# Antibody Fv variants against a Geobacteraceae phasin domain-containing protein

Target, the phasin domain-containing protein: MVRPPQSRILRNYRSKTPSQFYTLLLRVWKCLTDNPHIPVSVWAANPELLSLFLALAAKYHEVFQRAASYASKLDIAERDVIQAQLIAYMDEIASVLEAAAVRNPEVLITSGFDLAKERRGIRASAPQASSEDAKVPGEQTQS

Starting Fv, numbered sequentially along each chain: VH: QVQLKESGPGLVAPSQSLSITCTVSGFSLTDYNVNWVRQPPGKGLEWLGMITYSGSTYYNSALKSRLSISKDNSKSQVFLKMNSLHTDDTARYYCARDSNRIIHYWGQGTTLTVSS VL: DIQMTQSPASLSASVGETVTITCRASGNIEGRLAWYQQKQGKSPQLLVYYSFGLKDGVPSRFSGSGSGTQYSLKINSLQPEDFGSYYCQHNGDNSYTFGGGTKLEIK

Modelled complex:
């Protein structure tokens, strides 16, 4: 049996400006701190991963605000270094969550990350052209 | 819904041992950590220790020689044992669920009085 | 172990005032600090995690801040339901440490 493709986390945080990154970071941070769909045991292979990420995000919050307020070159450089470190954590976190989501898609939906749209898996009917003309009667119950 | 409830002996003589049971519901002990915290009358909170989802234990270093934490996952119970009680151990004892090193949910607490 | 020094030990304020409670850590704790509220006769409740994050349902008049060894909880526009005791807590790798607490009384 062919399974439909699963939603995936977009790694779009890798290319965001600091302001866009900060907004996404805080959303993910809030969603992961005590998520009933993501119990602590999800992190068993690396038990410190999430707690280190959460702590580093708190440091980024402080440095981001200093860089925005005072615009010193040192604060801006520190913000950029921490952003790169957080991106590495988010890559690893995203992979852990994607693996956990195989049996529980709520893990991704509730994570705060941006998700790729779900697509049909194998050789599905060709995605047709534009959304405007596909007059498929009522079988369009997409997930 | 997440709930934790402590039960213990209420009154114990000095030099004896304490055993308190925390019964949890709404989550599995294989998925979350549980902490023990006490509060003497009119005083602040003191962390005693925790047991992790995998069974590892950590203790307040000042009390470690007298403390033991264990659990029974199938009964949804966590146990606190403290030996060699002093009157200074009189307090309200809480168990609390830990998510990612943050305590999110607390029990009601149970009062222990150590008195001769 | 990290020690947490919380001040003031007690504080009286009127409804509508802004109050600030502070915690100092004996070493750099890198934002690994939570704040709890405890009303008389009740269990503690989480307000703030990782120095600044508000738990869901906590009013926005509460805010946490700080870095390194110095952290603060600020309550803007104090309400009657805000009286009680407040505790900071460092969440270290192998041990947790509470501050001594602050009793907030409404005038």
């Amino acid at each position: 049996m062919v399974r439909p493709p699963q939603s995936r986390i977009l790694r779009n945080y890798r290319s965001k400006t600091p302001s866009q990154f900060y907004t996404l970071l805080l959303r993910v941070w809030k969603c992961l701190t005590d998520n009933p769909h993501i119990p602590v045991s999800v992190w068993a292979a690396n038990p410190e991963l999430l707690s280190l990420f959460l702590a580093l995000a708190a440091k980024y919050h402080e440095v981001f605000q200093r860089a925005a307020s005072y615009a010193s070159k040192l604060d801006i450089a520190e913000r950029d270094v921490i952003q790169a470190q957080l991106i590495a954590y988010m890559d690893e976190i995203a992979s852990v969550l994607e693996a956990a989501a195989v049996r529980n898609p709520e893990v991704l939906i509730t994570s705060g990350f941006d998700l790729a749209k779900e697509r049909r898996g194998i050789r599905a009917s060709a995605p047709q052209a534009s959304s405007e003309d596909a007059k498929v009667p009522g079988e369009q119950t997409q997930s | 819904q997440v709930q934790l409830k402590e039960s213990g002996p209420g009154l114990v003589a000095p030099s004896q041992s304490l055993s308190i049971t925390c019964t949890v519901s709404g989550f599995s002990l294989t998925d979350y950590n549980v902490n023990w915290v006490r509060q003497p009358p009119g005083k602040g909170l003191e962390w005693l220790g925790m047991i992790t989802y995998s069974g590892s234990t950590y203790y307040n270093s000042a009390l470690k020689s007298r403390l033991s934490i264990s659990k029974d996952n199938s009964k949804s119970q966590v146990f606190l044992k403290m030996n060699s009680l002093h009157t200074d151990d009189t307090a309200r004892y809480y168990c609390a669920r830990d998510s990612n090193r943050i305590i999110h949910y607390w029990g009601q607490g149970t009062t222990l009085t150590v008195s001769s | 172990d990290i020690q947490m020094t919380q001040s003031p030990a007690s504080l009286s304020a009127s409804v509508g005032e802004t109050v600030t409670i502070t915690c100092r850590a004996s070493g750099n704790i890198e934002g690994r600090l939570a704040w709890y509220q405890q009303k008389q006769g009740k269990s503690p409740q989480l307000l703030v995690y990782y120095s600044f994050g508000l738990k869901d349902g906590v009013p926005s008049r509460f805010s946490g801040s700080g870095s390194g060894t110095q952290y603060s909880l600020k309550i803007n526009s104090l309400q009657p339901e805000d009286f009680g005791s407040y505790y900071c807590q460092h969440n270290g790798d192998n041990s947790y440490t509470f501050g001594g607490g602050t009793k907030l009384e409404i005038k």

All structures and binding outcomes are computational predictions, and none has been measured by experiment.

## VL Y49→H and VL Y50→R

The mutant combining framework VL Y49→H with CDR-L2 VL Y50→R scored far below the starting baseline. Both tyrosines had rested on target W29, with VL Y49 also reaching T33 and VL Y50 reaching L54 and A55. No reliable pose emerged, but more polar side chains may have suited this largely hydrophobic surface poorly.

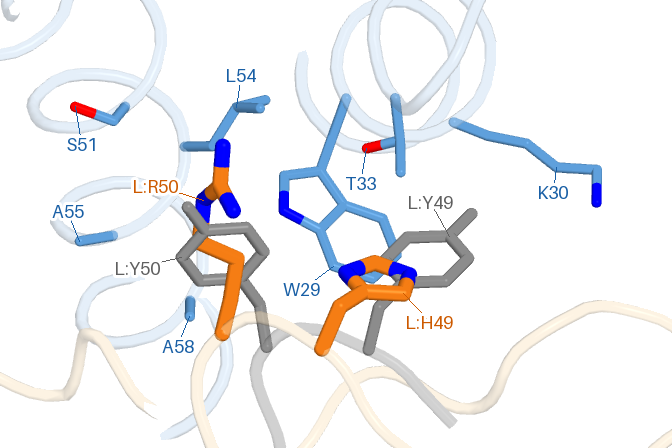
VL Y49→H and Y50→R near target W29, T33, L54 and A55, with old side chains gray, new ones orange and target residues blue. The close-ups each come from a single predicted structure, whose polar contacts are dashed; only those that persist from model to model count as bonds in the text.

## VH H104→D

With VH H104→D in CDR-H3, predicted binding was much weaker. The histidine had lain against target D34. The complex could not be modeled with confidence, although repulsion between two neighboring carboxylates was a plausible cause.

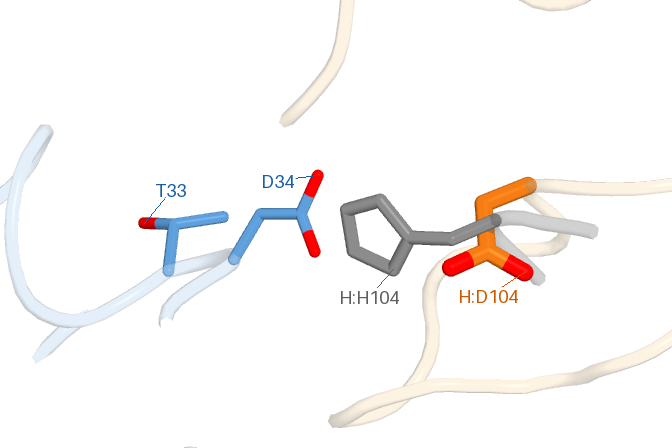
VH H104→D beside target T33 and D34.

## VH Y53→F

The CDR-H2 mutant VH Y53→F outperformed the baseline in silico and replaced it. Phenylalanine kept the tyrosine's contacts with target V40, S41 and A44, suggesting that the hydroxyl was dispensable. VH D31 also gained a backbone hydrogen bond to target S41, though the contacts did not establish why the mutant fared better.

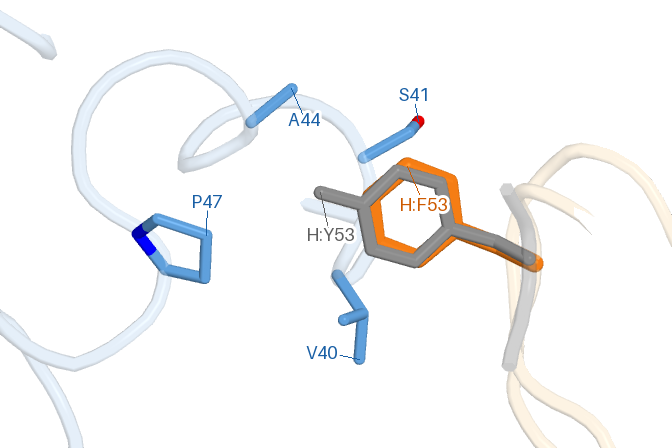
VH Y53→F with target V40, S41, A44 and P47.

## VH H104→W and VL G31→Y

Pairing VH H104→W with VL G31→Y in CDR-L1 gave stronger predicted binding, and both changes entered the baseline. The larger tryptophan covered target T33 as well as D34, and VH Y105 gained a hydrogen bond to D34. Where glycine had made no lasting contact, VL Y31 lay along target A58, K59 and E62 and hydrogen-bonded to E62, which VL S67 no longer touched. Both aromatics extended the interface, so neither could be credited alone.

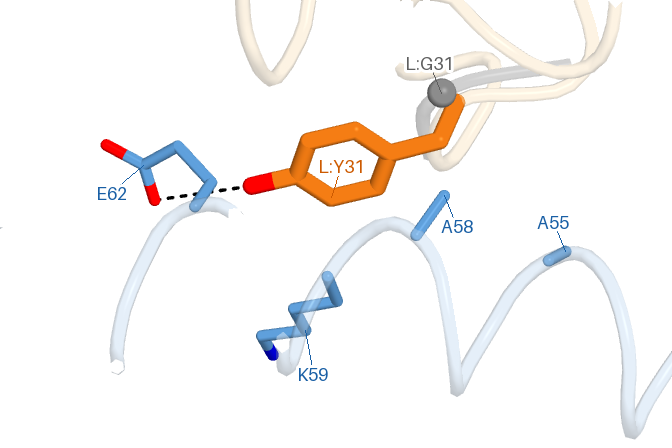
VL G31→Y against target A55, A58, K59 and E62.

## VH W104→H, VL Y31→G, VL R32→Y and VL L33→F

Two reversions, VH W104→H and VL Y31→G, together with VL R32→Y and L33→F in CDR-L1, scored below the baseline. The reverted positions gave up their contacts with target T33, A58, K59 and E62, while VH N100, R101 and Y105 each lost a hydrogen bond. VL Y32 met target S51 and A55, and VL F33, like the leucine, made no stable contact. The added packing apparently did not offset the losses.

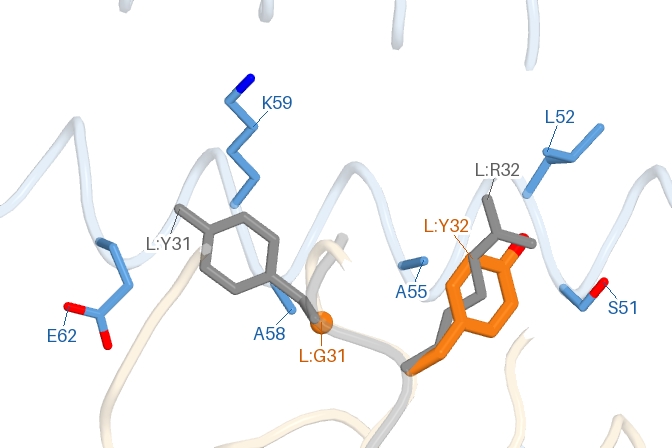
VL Y31→G and R32→Y near target S51, A55, A58, K59 and E62.

## VL E30→N

VL E30→N in CDR-L1 left predicted binding essentially unchanged and was not kept. Both side chains only grazed target A55, so the charge probably mattered little. The hydrogen bond from VH R101 to target S51 disappeared without evident cost.

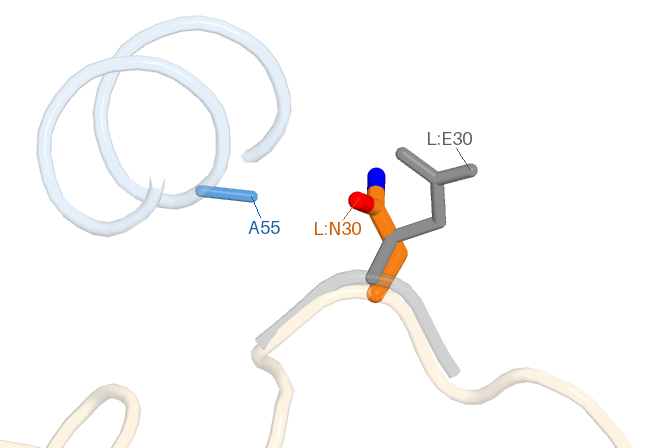
VL E30→N beside target A55.

## VL R32→F and VL F52→P

Carrying VL R32→F and the CDR-L2 change VL F52→P, this mutant was expected to be a far weaker binder and had no dependable pose. VL R32 had merely brushed target L52 and A55, whereas VL F52 had packed against target L26, W29, A58 and H61. Proline would remove that broad aromatic contact and constrain the loop, making it the likelier cause, although it was not tested alone.

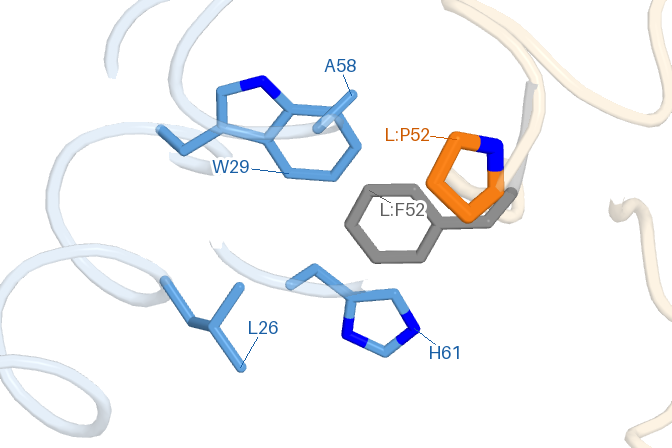
VL F52→P, superimposed on the baseline pose, with target L26, W29, A58 and H61.

## VL Y31→L and VL Y49→S

The VL Y31→L and Y49→S mutant underperformed the baseline in silico. Leucine still touched target A58 and K59 but, lacking a hydroxyl, could not hydrogen-bond to E62. The short serine scarcely reached target W29 and lost T33. VH N100 and R101 also each lost a hydrogen bond, and either tyrosine's removal could have accounted for the decline.

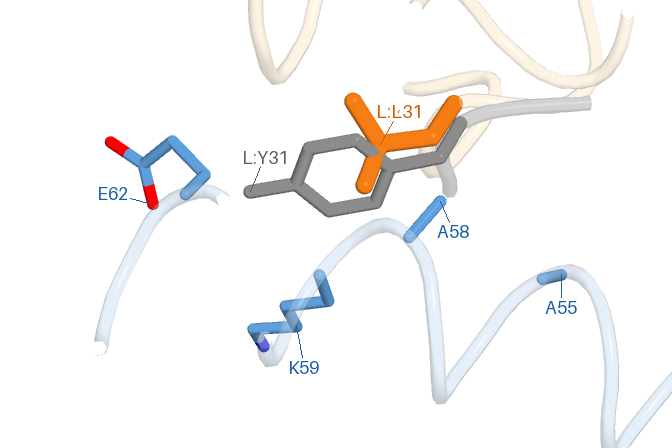
VL Y31→L with target A55, A58, K59 and E62.

## VL Y50→F

VL Y50→F scored level with the baseline, which stayed in place. The ring still packed against target W29, L54 and A55, suggesting that it mattered more than the hydroxyl. VH R101 lost contact with target S51, again without apparent penalty.

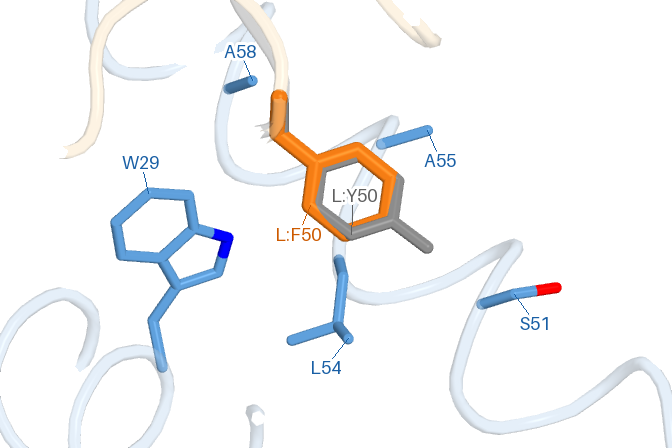
VL Y50→F against target W29, L54 and A55.

## VH D31→E, VH R97→I, VH N100→D and VL Y50→T

Predicted binding became far weaker when VH D31→E in CDR-H1 was combined with VH R97→I and N100→D in CDR-H3 and with VL Y50→T. In the baseline, VH D31 had hydrogen-bonded to target V40 and S41, and VH R97 had formed a salt bridge with target D34. VH N100 had bonded to the backbone of target L32 and T33 while touching L50 and L54. No trustworthy pose was obtained. Removing the salt bridge, placing a charge beside leucines and losing the VL Y50 ring could each have contributed.

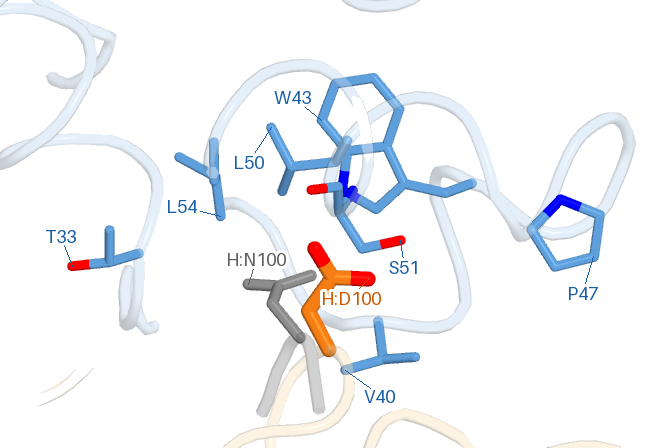
VH N100→D, overlaid on the baseline pose, near target T33, L50 and L54.

## VH T52→W, VL R32→I, VL K55→R and VL G92→A

With VH T52→W in CDR-H2, VL R32→I, VL K55→R in CDR-L2 and VL G92→A in CDR-L3, the Fv was expected to be a stronger binder and became the baseline. The tryptophan reached target P47, which threonine had not, and isoleucine turned a glancing contact with target A55 into nonpolar packing. VL positions 55 and 92 had no persistent contact before or after. An unfavorable approach of VL D93 to target E48 disappeared, as did the bond from VH N100 to the target L32 backbone. New packing and reduced repulsion may both have helped, but no change was isolated.

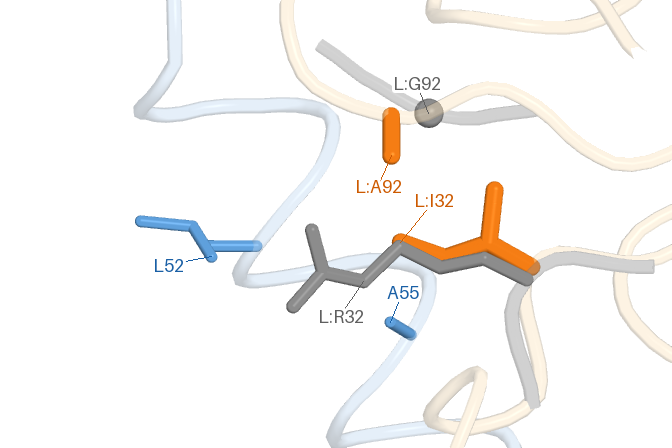
VL R32→I and G92→A with target L52 and A55.

## VL Y50→R

On its own, VL Y50→R scored below the baseline. Arginine kept contact with target W29 and L54 but not A55, while VH N100 lost target L54 and VH R101 lost its bond to target S51. Given that phenylalanine had been tolerated, this patch appeared to prefer an aromatic ring to a flexible, charged chain.

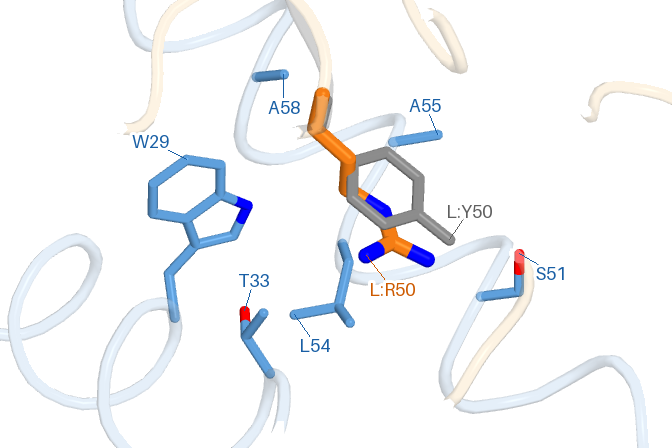
VL Y50→R near target W29, L54 and A55.

## VH D31→G, VH F53→Q, VH D98→I and VL G53→A

The mutant with VH D31→G, VH F53→Q, VH D98→I in CDR-H3 and VL G53→A in CDR-L2 underperformed by a wide margin in silico. Glycine lost the aspartate's packing on target P39 and all its hydrogen bonds to V40 and S41. Glutamine retained only V40, VH I98 lost a faint contact with that residue, and VH Y32 left target P39. New packing by VL A53 on target W29 and by VH S99 on target D34 apparently could not make up for the loosened hold on target P39 to A44.

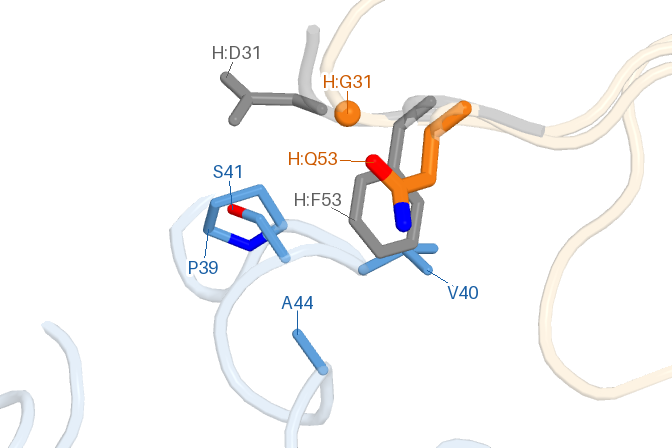
VH D31→G and F53→Q with target P39, V40, S41 and A44.

## VH F53→Y and VL A92→G

Reverting both VH F53→Y and VL A92→G made no appreciable difference to predicted binding, and the baseline was retained. Tyrosine covered the same target V40, S41 and A44, while VL position 92 remained out of contact. Phenylalanine's earlier advantage was therefore not evident in this setting.

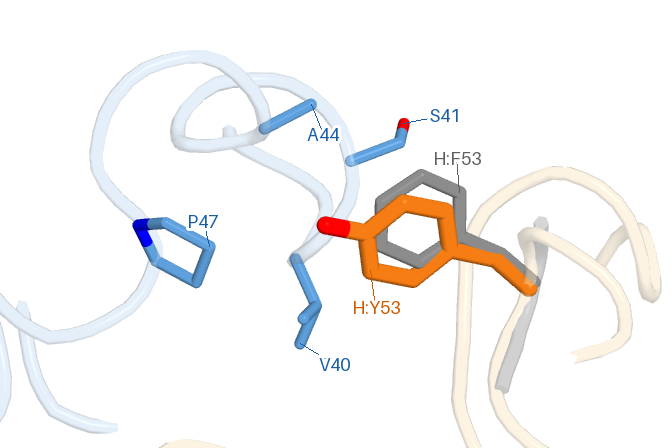
VH F53→Y with target V40, S41, A44 and P47.

## VH F53→I

VH F53→I performed on a par with the baseline in silico and was not adopted. Isoleucine held target V40 and S41 but lost A44, suggesting that a branched hydrophobic side chain could stand in for the ring.

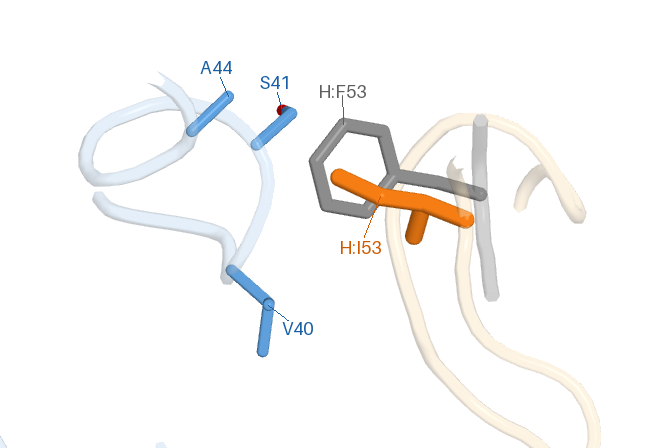
VH F53→I beside target V40, S41 and A44.

## The final design

The best design carried VH T52→W, Y53→F and H104→W with VL G31→Y, R32→I, K55→R and G92→A. Its interface was modeled with confidence, and its predicted binding was far stronger than that of the starting Fv.

Final sequence: VH: QVQLKESGPGLVAPSQSLSITCTVSGFSLTDYNVNWVRQPPGKGLEWLGMIWFSGSTYYNSALKSRLSISKDNSKSQVFLKMNSLHTDDTARYYCARDSNRIIWYWGQGTTLTVSS VL: DIQMTQSPASLSASVGETVTITCRASGNIEYILAWYQQKQGKSPQLLVYYSFGLRDGVPSRFSGSGSGTQYSLKINSLQPEDFGSYYCQHNADNSYTFGGGTKLEIK

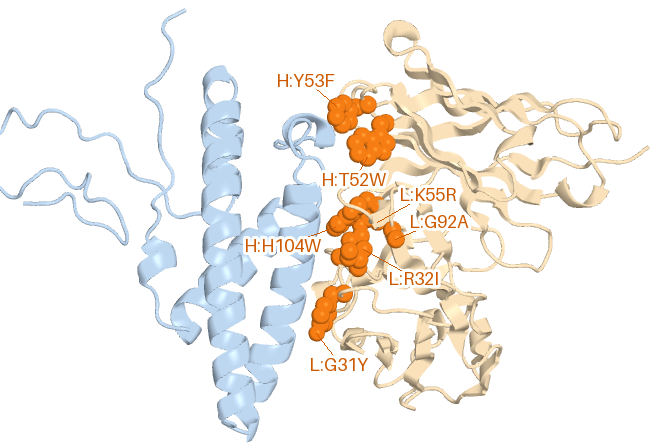
The final complex, with the target pale blue, the Fv pale orange and side chains that differ from the start as orange spheres.

## What the target wants from a binder

On the helical surface around target W29, L54, A55 and A58, the predictions favored aromatics at VL 49, 50 and 52, with tyrosine or phenylalanine serving at VL 50. The improved designs also had VL Y31 bonding to target E62, VL I32 on target A55 and VH W52 on target P47, each introduced alongside other changes.

Target D34 was best met by VH R97, hydrogen-bonding partners at VH S99 and Y105, and the broad ring of VH W104. Further salt bridges joined VH R101 to target E48 and VL D56 to target K30, while VH N100 lay against target L50 and L54. Around target P39 to S41, the models favored VH D31 for hydrogen bonding, VH Y32 for packing, and phenylalanine, tyrosine or isoleucine at VH 53.

The predictions argued against aspartate at VH 104 and arginine at VL 50. Less directly, because the evidence came from combined changes, they discouraged replacing the aromatics at VL 31, 49 and 52 or disturbing VH D31, R97 and N100.